The binder covered a largely helical surface near the N-terminus of its target, where hydrophobic side chains lay among acidic and basic ones, and reached across to a charged stretch later in the chain. The target was a NifU-family protein of the SUF iron-sulfur assembly system, from the Terrabacteria group, and the binder was a nanobody.

Target sequence: MIDRNIKREIMLDNYQNPFNKKIPNDKSYIKVNTNNESCIDNLDIYFKIEDNIIKDITFFGEACAISTSATSIMNRLLIGKTKEEVLNILDNYENMINEKEYNKDVLKDLNVYEEIYLQPNRKTCALLPTKAIRKVLENM

Starting nanobody: QVQLVESGGGLVQAGGSLRLSCAASGFTASEYNMAWYRQAPGKEREWVAAILLTGGSIKYADSVKGRFTISRDNAKNTVYLQMNSLKPEDTAVYYCYVWDIDSYWGQGTQVTVSA

Backbone model:
């Protein structure tokens, strides 16, 4: 069993020192907004995609600790992935959040949210980045 | 293949120092969250220190703060635990740990602190 303390430290690290939190200078990035109406979460996620591969992902905006850390962790994991690999990660992540069968091996640090279902009002925060990523995948 | 090999343990008198090394192979240590754990006889394995991916975040258990320092040498693909002001209650097998879905552990290195 993974230590609850290290899970908390990974989440805190990704909230306090988020991966690629910036607005990119390159106009070729695709911008997609994601938000939760029931809270203040409002993020723009920026994608650089070449040859069906995600080359870079950044994000910017305001969100709670869970939404921010989930976006940071997700974005780092998806760099270098194909559309098919990203779909697999998203399907398994959503299944984990919704208490369905999933493959934990593809989720890496996203597994820190494995017990978020015990806090049902936090599920929408953990799922915030998936909404933007799925929208981008539809247009790939 | 992923491997973690701990070394640097031994017998030391209270107040002394030891430096543990964790040599990683099969992956790039700087791309993962890594930690040290320890297990004393008859006790559960407990977290000691972690070095995290972003911001160089370094965290310690309260029982070792100010005495232990975790660090990483990327050129050697190695994580260290510098242990100063050692106490008999620090006696344990020390394990290197890499966070992943399958959780990789080393074989451990014994640290014994005599009064």
């Amino acid at each position: 069993m993974i230590d609850r303390n290290i899970k908390r430290e990974i989440m805190l690290d990704n909230y306090q020192n988020p991966f690629n939190k910036k607005i990119p200078n390159d106009k070729s990035y695709i911008k997609v907004n994601t938000n939760n109406e029931s809270c203040i979460d409002n993020l723009d996620i920026y994608f650089k995609i070449e040859d069906n591969i995600i080359k870079d992902i950044t994000f910017f905006g305001e969100a709670c600790a869970i939404s921010t850390s989930a976006t940071s962790i997700m974005n780092r994991l998806l760099i270098g992935k194909t559309k098919e690999e990203v779909l697999n990660i998203l399907d398994n992540y959503e299944n984990m959040i919704n208490e369905k069968e999933y493959n934990k091996d593809v989720l890496k640090d996203l597994n820190v949210y494995e017990e978020i279902y015990l806090q049902p009002n936090r599920k929408t925060c953990a799922l915030l980045p998936t909404k933007a990523i799925r929208k981008v995948l539809e247009n790939m | 293949q992923v491997q973690l090999v701990e070394s640097g343990g031994g017998l030391v008198q209270a107040g002394g120092s030891l430096r543990l090394s964790c040599a990683a192979s099969g992956f790039t240590a700087s791309e993962y969250n890594m930690a040290w754990y320890r297990q004393a006889p008859g006790k559960e394995r407990e977290w000691v220190a972690a070095i995290l991916l972003t911001g160089g975040s370094i965290k310690y258990a309260d029982s070792v703060k100010g005495r232990f320092t975790i660090s990483r040498d990327n050129a050697k693909n190695t994580v260290y635990l510098q242990m100063n002001s050692l106490k008999p209650e620090d006696t344990a097998v020390y394990y290197c740990y890499v966070w992943d879905i399958d959780s990789y552990w080393g074989q451990g290195t014994q640290v014994t602190v005599s009064a």

All structures and outcomes here were computed, and none was measured in an experiment. Residues are numbered sequentially along each chain, not by an antibody scheme. Each round made substitutions in the template, meaning the best design so far, and was compared with it.

## Round 1: positions 57 and 100

With serine 57 to threonine and aspartate 100 to tyrosine, the binder was a predicted hit comparable to the template, which stayed in place. In CDR2, Thr57 kept the serine's hydrogen bond to target Asp13 and added packing. In CDR3, Tyr100 gave up a salt bridge to target Lys108. New hydrogen bonds near the target's N-terminus may have offset this loss.

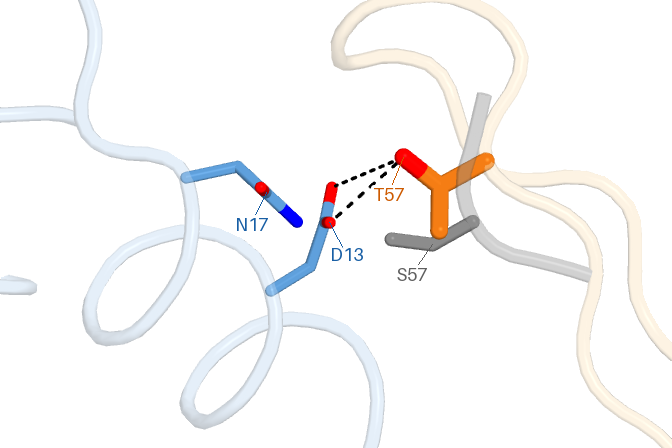
Serine 57 to threonine near target Asp13 and Asn17, with the old side chain gray, the new one orange and target residues blue. Here and below, any dashes link polar atoms that lie close in one sampled model; some don't hold up in repeat predictions, and the text doesn't count them.

## Round 2: position 33

The modeled complex suggested that asparagine 33 to histidine tightened binding. This CDR1 residue still packed on target Ile10 and hydrogen-bonded to Asp109, but now also packed against that aspartate. A ring offering both a flat face and polar nitrogens plausibly suited this mixed patch. Binder Lys59 also gained a salt bridge to target Asp13. The His33 design became the template.

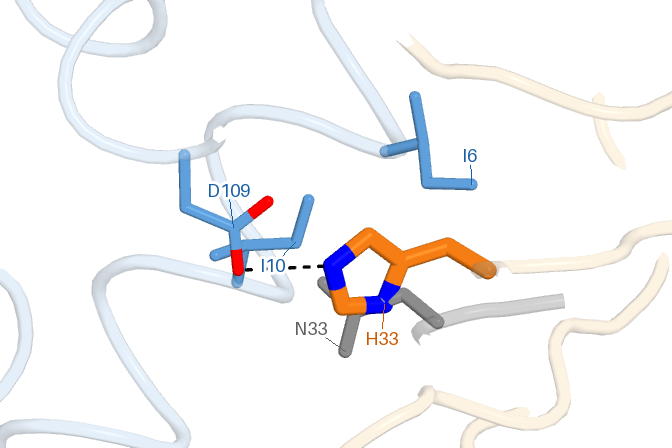
Asparagine 33 to histidine beside target Ile6, Ile10 and Asp109.

## Round 3: position 101

Introducing isoleucine 101 to valine left predicted binding about the same. The shorter CDR3 side chain still packed on target Lys104 and Asp105, though a backbone hydrogen bond to Lys104 disappeared. Isoleucine's extra carbon apparently contributed little. The template kept Ile101.

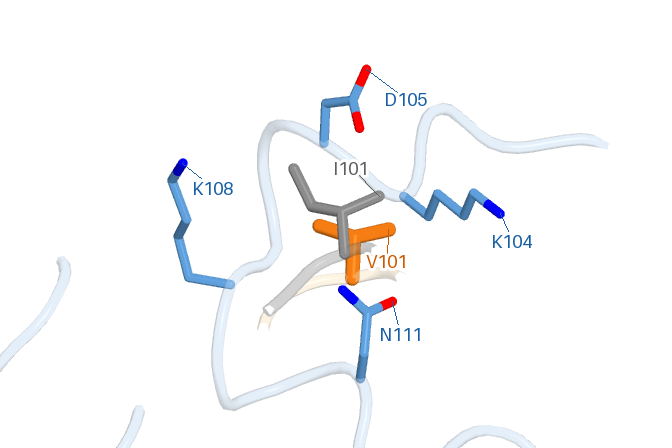
Isoleucine 101 to valine near target Lys104, Asp105, Lys108 and Asn111.

## Round 4: positions 53 and 101

Once leucine 53 to arginine and isoleucine 101 to threonine were made, the binder was predicted to bind far more tightly. Leu53 in CDR2 had no steady contact in the template, whereas Arg53 formed a salt bridge with target Asp109, despite lying near the like-charged Lys108. Thr101 kept only the packing on target Lys104, and binder Tyr37 and Tyr97 gained hydrogen bonds to target Asp3.

The new salt bridge was an attractive explanation, but neither substitution was tested alone. Both entered the template.

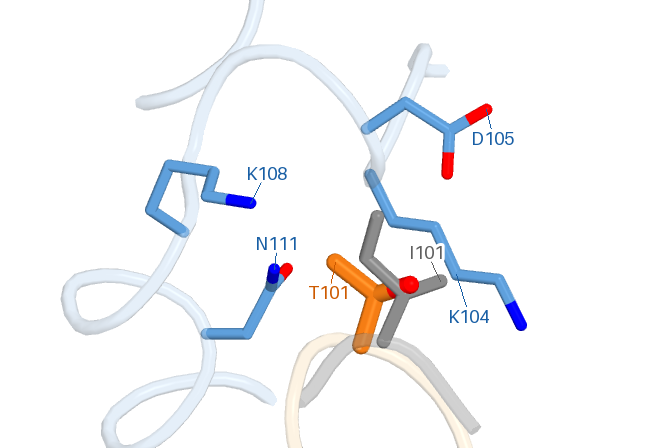
Isoleucine 101 to threonine near target Lys104, Asp105, Lys108 and Asn111.

## Round 5: positions 35 and 54

Alanine 35 to glutamine with threonine 54 to histidine yielded a binder expected to grip less firmly, and neither was kept. Gln35 in CDR1 packed on target Ile6, which alanine had only grazed, and His54 rested on target Arg76 as threonine had. However, binder Leu52 lost target Ile10, and Tyr37 shifted from target Asp3 to Ile2. The added bulk may have displaced these neighbors.

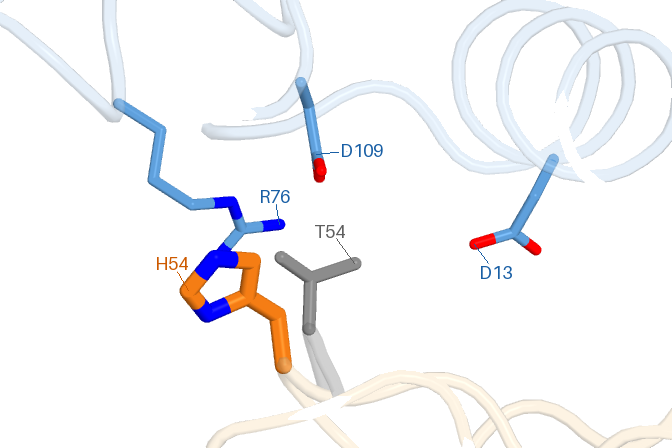
Threonine 54 to histidine near target Asp13, Arg76 and Asp109.

## Round 6: position 59

Applied to the template, lysine 59 to arginine was predicted to be neutral for binding. Arg59 in CDR2 kept the salt bridge to target Asp13, added one to Glu9 and hydrogen-bonded to Gln16. These extra contacts brought no clear gain, suggesting that either positive side chain served this acidic patch. Lys59 stayed.

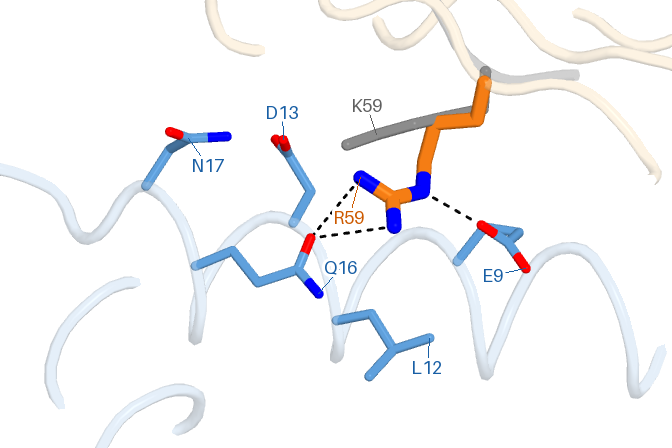
Lysine 59 to arginine facing target Glu9, Asp13 and Gln16.

## Round 7: position 52

The binder with leucine 52 to lysine was a far weaker predicted hit and was set aside. Leu52 in CDR2 had packed on target Ile10 and Asp13, but the variant could not be placed reliably on the target, so its contacts were unknown. A flexible, charged side chain was probably a poor replacement against the hydrophobic isoleucine.

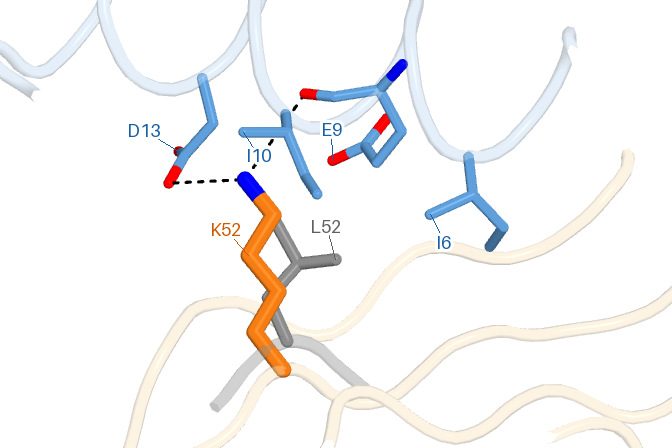
Leucine 52 to lysine near target Ile6, Glu9, Ile10 and Asp13.

## Round 8: positions 97 and 100

Modeling suggested that tyrosine 97 to glutamine with aspartate 100 to glutamate loosened binding. Tyr97 in CDR3 had packed on target Asp3 and Ile6 and hydrogen-bonded to the Asp3 backbone, while Gln97 hardly reached either residue. Glu100 preserved the salt bridge to target Lys108. The missing ring was the likelier cause, though this pair could not establish that. Both substitutions were dropped.

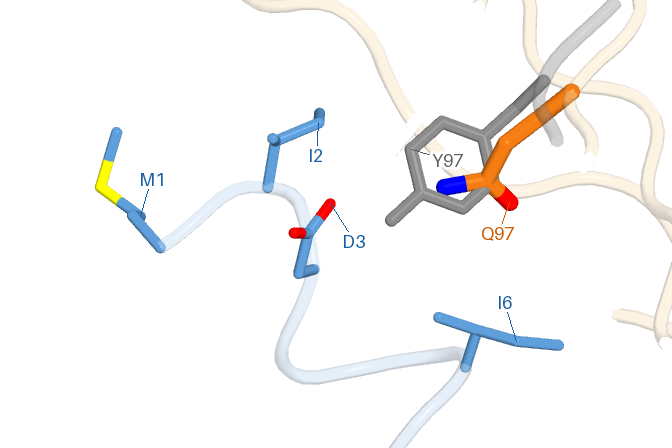
Tyrosine 97 to glutamine near target Met1, Ile2, Asp3 and Ile6.

## Round 9: positions 57 and 103

Introducing serine 57 to threonine with serine 103 to asparagine sharply lowered predicted binding. Locally, little changed: Thr57 kept the hydrogen bond to target Asp13 and added packing, and Asn103 in CDR3 still bonded to the backbone of target Met1. Yet binder Lys59 lost its salt bridge to Asp13, a contact the template of round 1 had lacked. That might explain why threonine had seemed tolerable then. Both serines were retained.

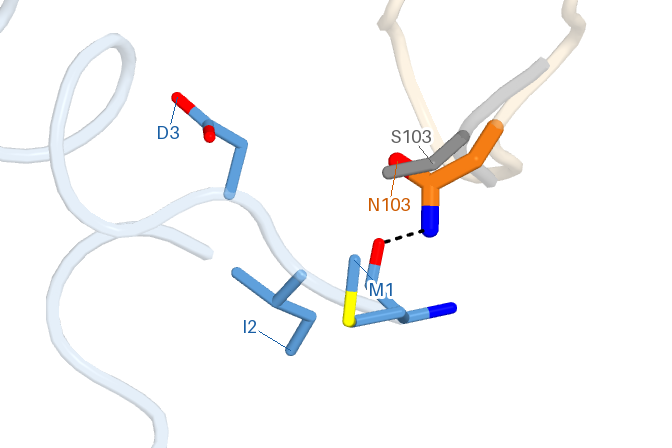
Serine 103 to asparagine beside target Met1, Ile2 and Asp3.

## Round 10: position 102

With aspartate 102 to asparagine in place, the binder was expected to bind more loosely. In the template, this CDR3 aspartate formed a salt bridge with target Lys104, which the amide only brushed. Since the side chains are nearly the same shape, the negative charge probably mattered, although binder Tyr37 also lost target Asp3. Asp102 stayed.

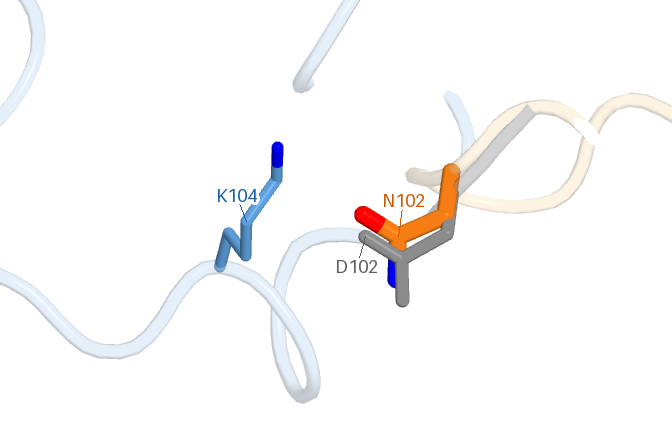
Aspartate 102 to asparagine opposite target Lys104.

## Round 11: position 100

Aspartate 100 to serine produced a binder with a weaker predicted grip and was not kept. The salt bridge to target Lys108 vanished, and the short, neutral serine found no lasting partner. The charge pair therefore seemed useful in this template, although its loss had been tolerated in round 1, with a different template and an accompanying substitution.

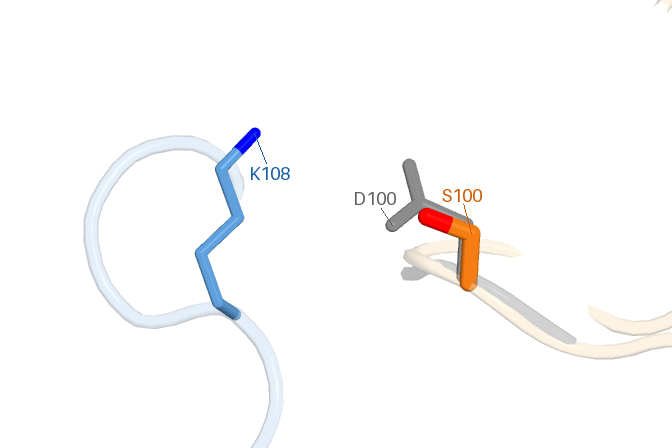
Aspartate 100 to serine opposite target Lys108.

## Round 12: position 101

Threonine 101 to methionine was predicted to be detrimental to binding. Met101 packed on target Asp105 instead of Lys104, and neighboring binder Asp100 lost its salt bridge to Lys108. Isoleucine, valine and threonine all branch at the beta carbon, so the long, unbranched methionine may have seated the loop differently. The template kept Thr101.

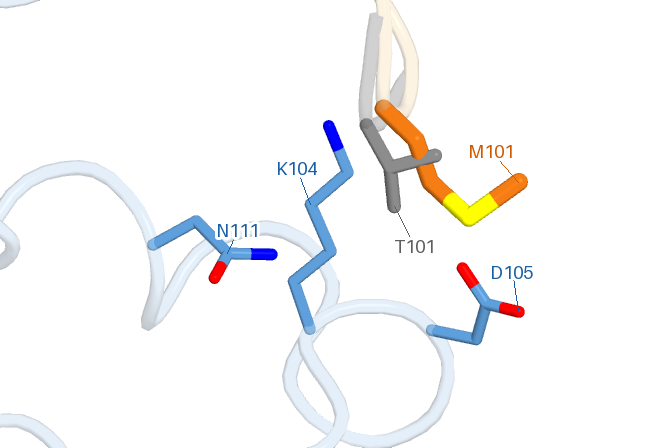
Threonine 101 to methionine near target Lys104, Asp105 and Asn111.

## Round 13: position 97

The binder with tyrosine 97 to leucine was a weaker predicted hit and was discarded. Leu97 scarcely met target Asp3, losing both the hydrogen bond to its backbone and the packing on Ile6. Together with round 8, this suggested that the site favored tyrosine's reach and hydroxyl over a smaller side chain, whether polar or hydrophobic.

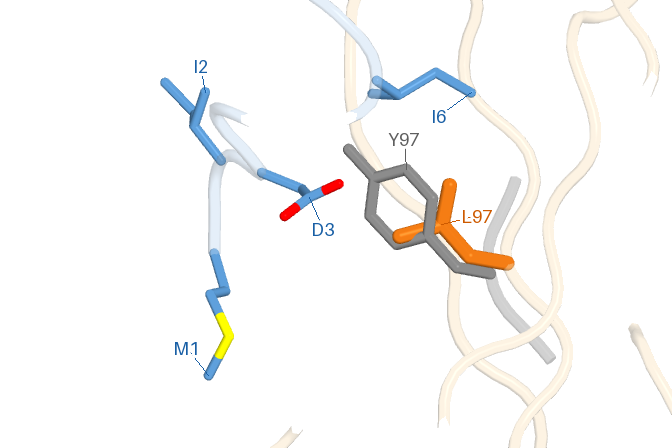
Tyrosine 97 to leucine near target Met1, Ile2, Asp3 and Ile6.

## Round 14: position 52

The model indicated that leucine 52 to tyrosine greatly loosened binding. As with lysine, no trustworthy arrangement of the complex emerged, so the contacts could not explain the result. Both replacements are longer than leucine and carry a polar end, which hinted at a snug site against target Ile10 and Asp13. Leu52 remained.

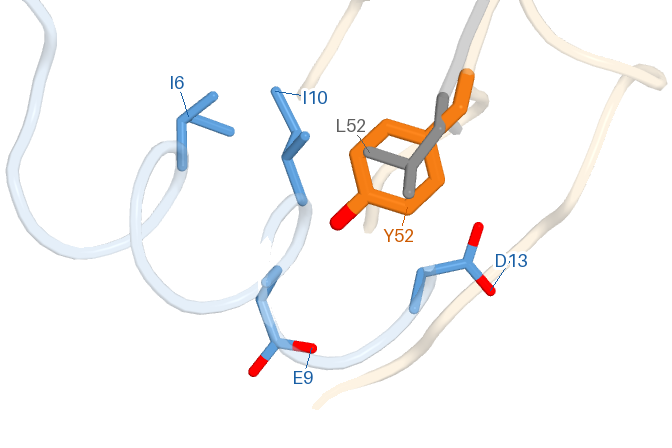
Leucine 52 to tyrosine near target Ile6, Glu9, Ile10 and Asp13.

## Round 15: positions 35 and 57

Introducing alanine 35 to serine with serine 57 to threonine reduced predicted binding by a large margin, and neither was kept. Ser35 lost alanine's faint contact with target Ile6. As in round 9, Thr57 packed on target Asp13, binder Thr54 gained a hydrogen bond to it, and Lys59 lost its salt bridge. The repetition suggested that threonine's methyl group disturbed this cluster, though Thr57 was never tested alone.

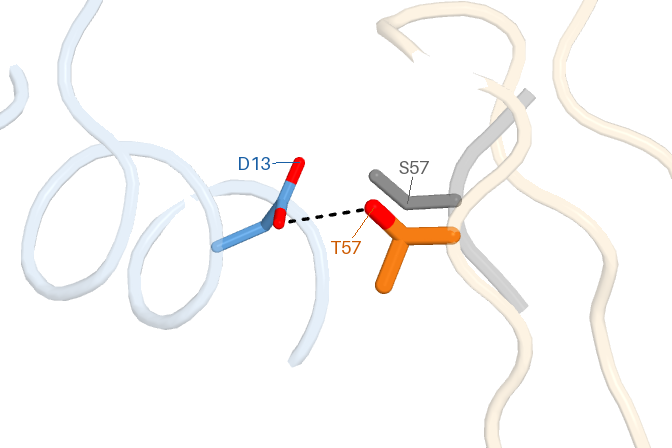
Serine 57 to threonine beside target Asp13.

## Round 16: positions 57 and 103

Once serine 57 to glycine and serine 103 to arginine were made, the binder was predicted to bind far more loosely. Glycine lacked the hydroxyl that had bonded to target Asp13. Arg103 traded the hydrogen bond to target Met1 for salt bridges with Asp3 and Glu114, but approached the positive Lys7, while binder Tyr37 lost Asp3. Either substitution could have been responsible, and neither was adopted.

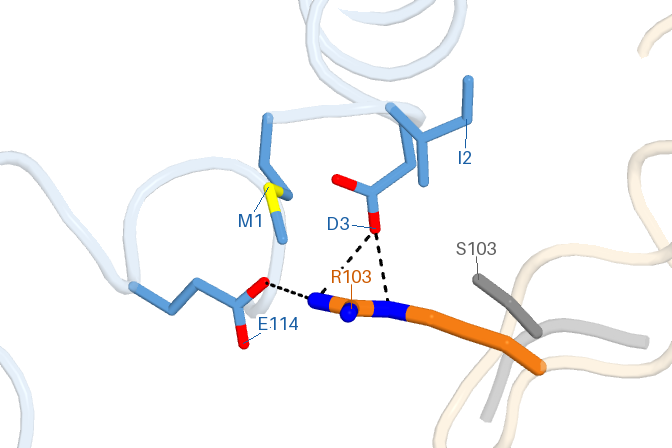
Serine 103 to arginine near target Met1, Ile2, Asp3 and Glu114.

## The resulting design

The best design was the template from round 4, carrying His33, Arg53 and Thr101. It was predicted to bind far better than the starting nanobody, with a confidently modeled interface.

Final nanobody: QVQLVESGGGLVQAGGSLRLSCAASGFTASEYHMAWYRQAPGKEREWVAAILRTGGSIKYADSVKGRFTISRDNAKNTVYLQMNSLKPEDTAVYYCYVWDTDSYWGQGTQVTVSA

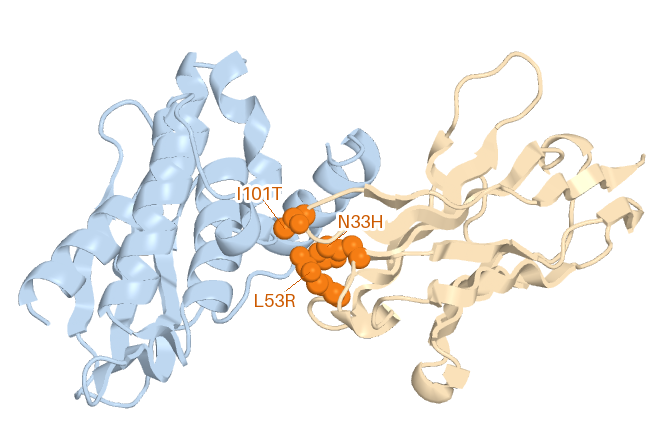
The whole final complex, with the target pale blue, the binder pale orange and side chains that differ from the start as orange spheres.

## What this target wanted

At the center, the predictions favored compact, hydrophobic Leu52 and the polar ring of His33 against target Ile10. Binder Trp99 packed there too, and framework Tyr37 and Trp47 lay against the target's N-terminal stretch, though none of these was varied. Tyr97 supplied aromatic packing and a hydrogen bond at target Asp3.

Around this center, they favored complementary charges: lysine or arginine at binder position 59 for target Asp13, and acidic residues at 100 and 102 for target Lys108 and Lys104. Arg53, facing target Asp109, was favored jointly with Thr101. Position 101 appeared to suit a beta-branched side chain, and the small hydroxyls of Ser57 and Ser103 seemed best left alone.

The predictions argued against long, polar-tipped residues at 52, smaller ones at 97, methionine at 101 and removal of the CDR3 negative charges. They also cautioned against the paired changes involving 35, 54, 57 or 103 on the final template, where a contact gained in one place often came with established contacts lost nearby.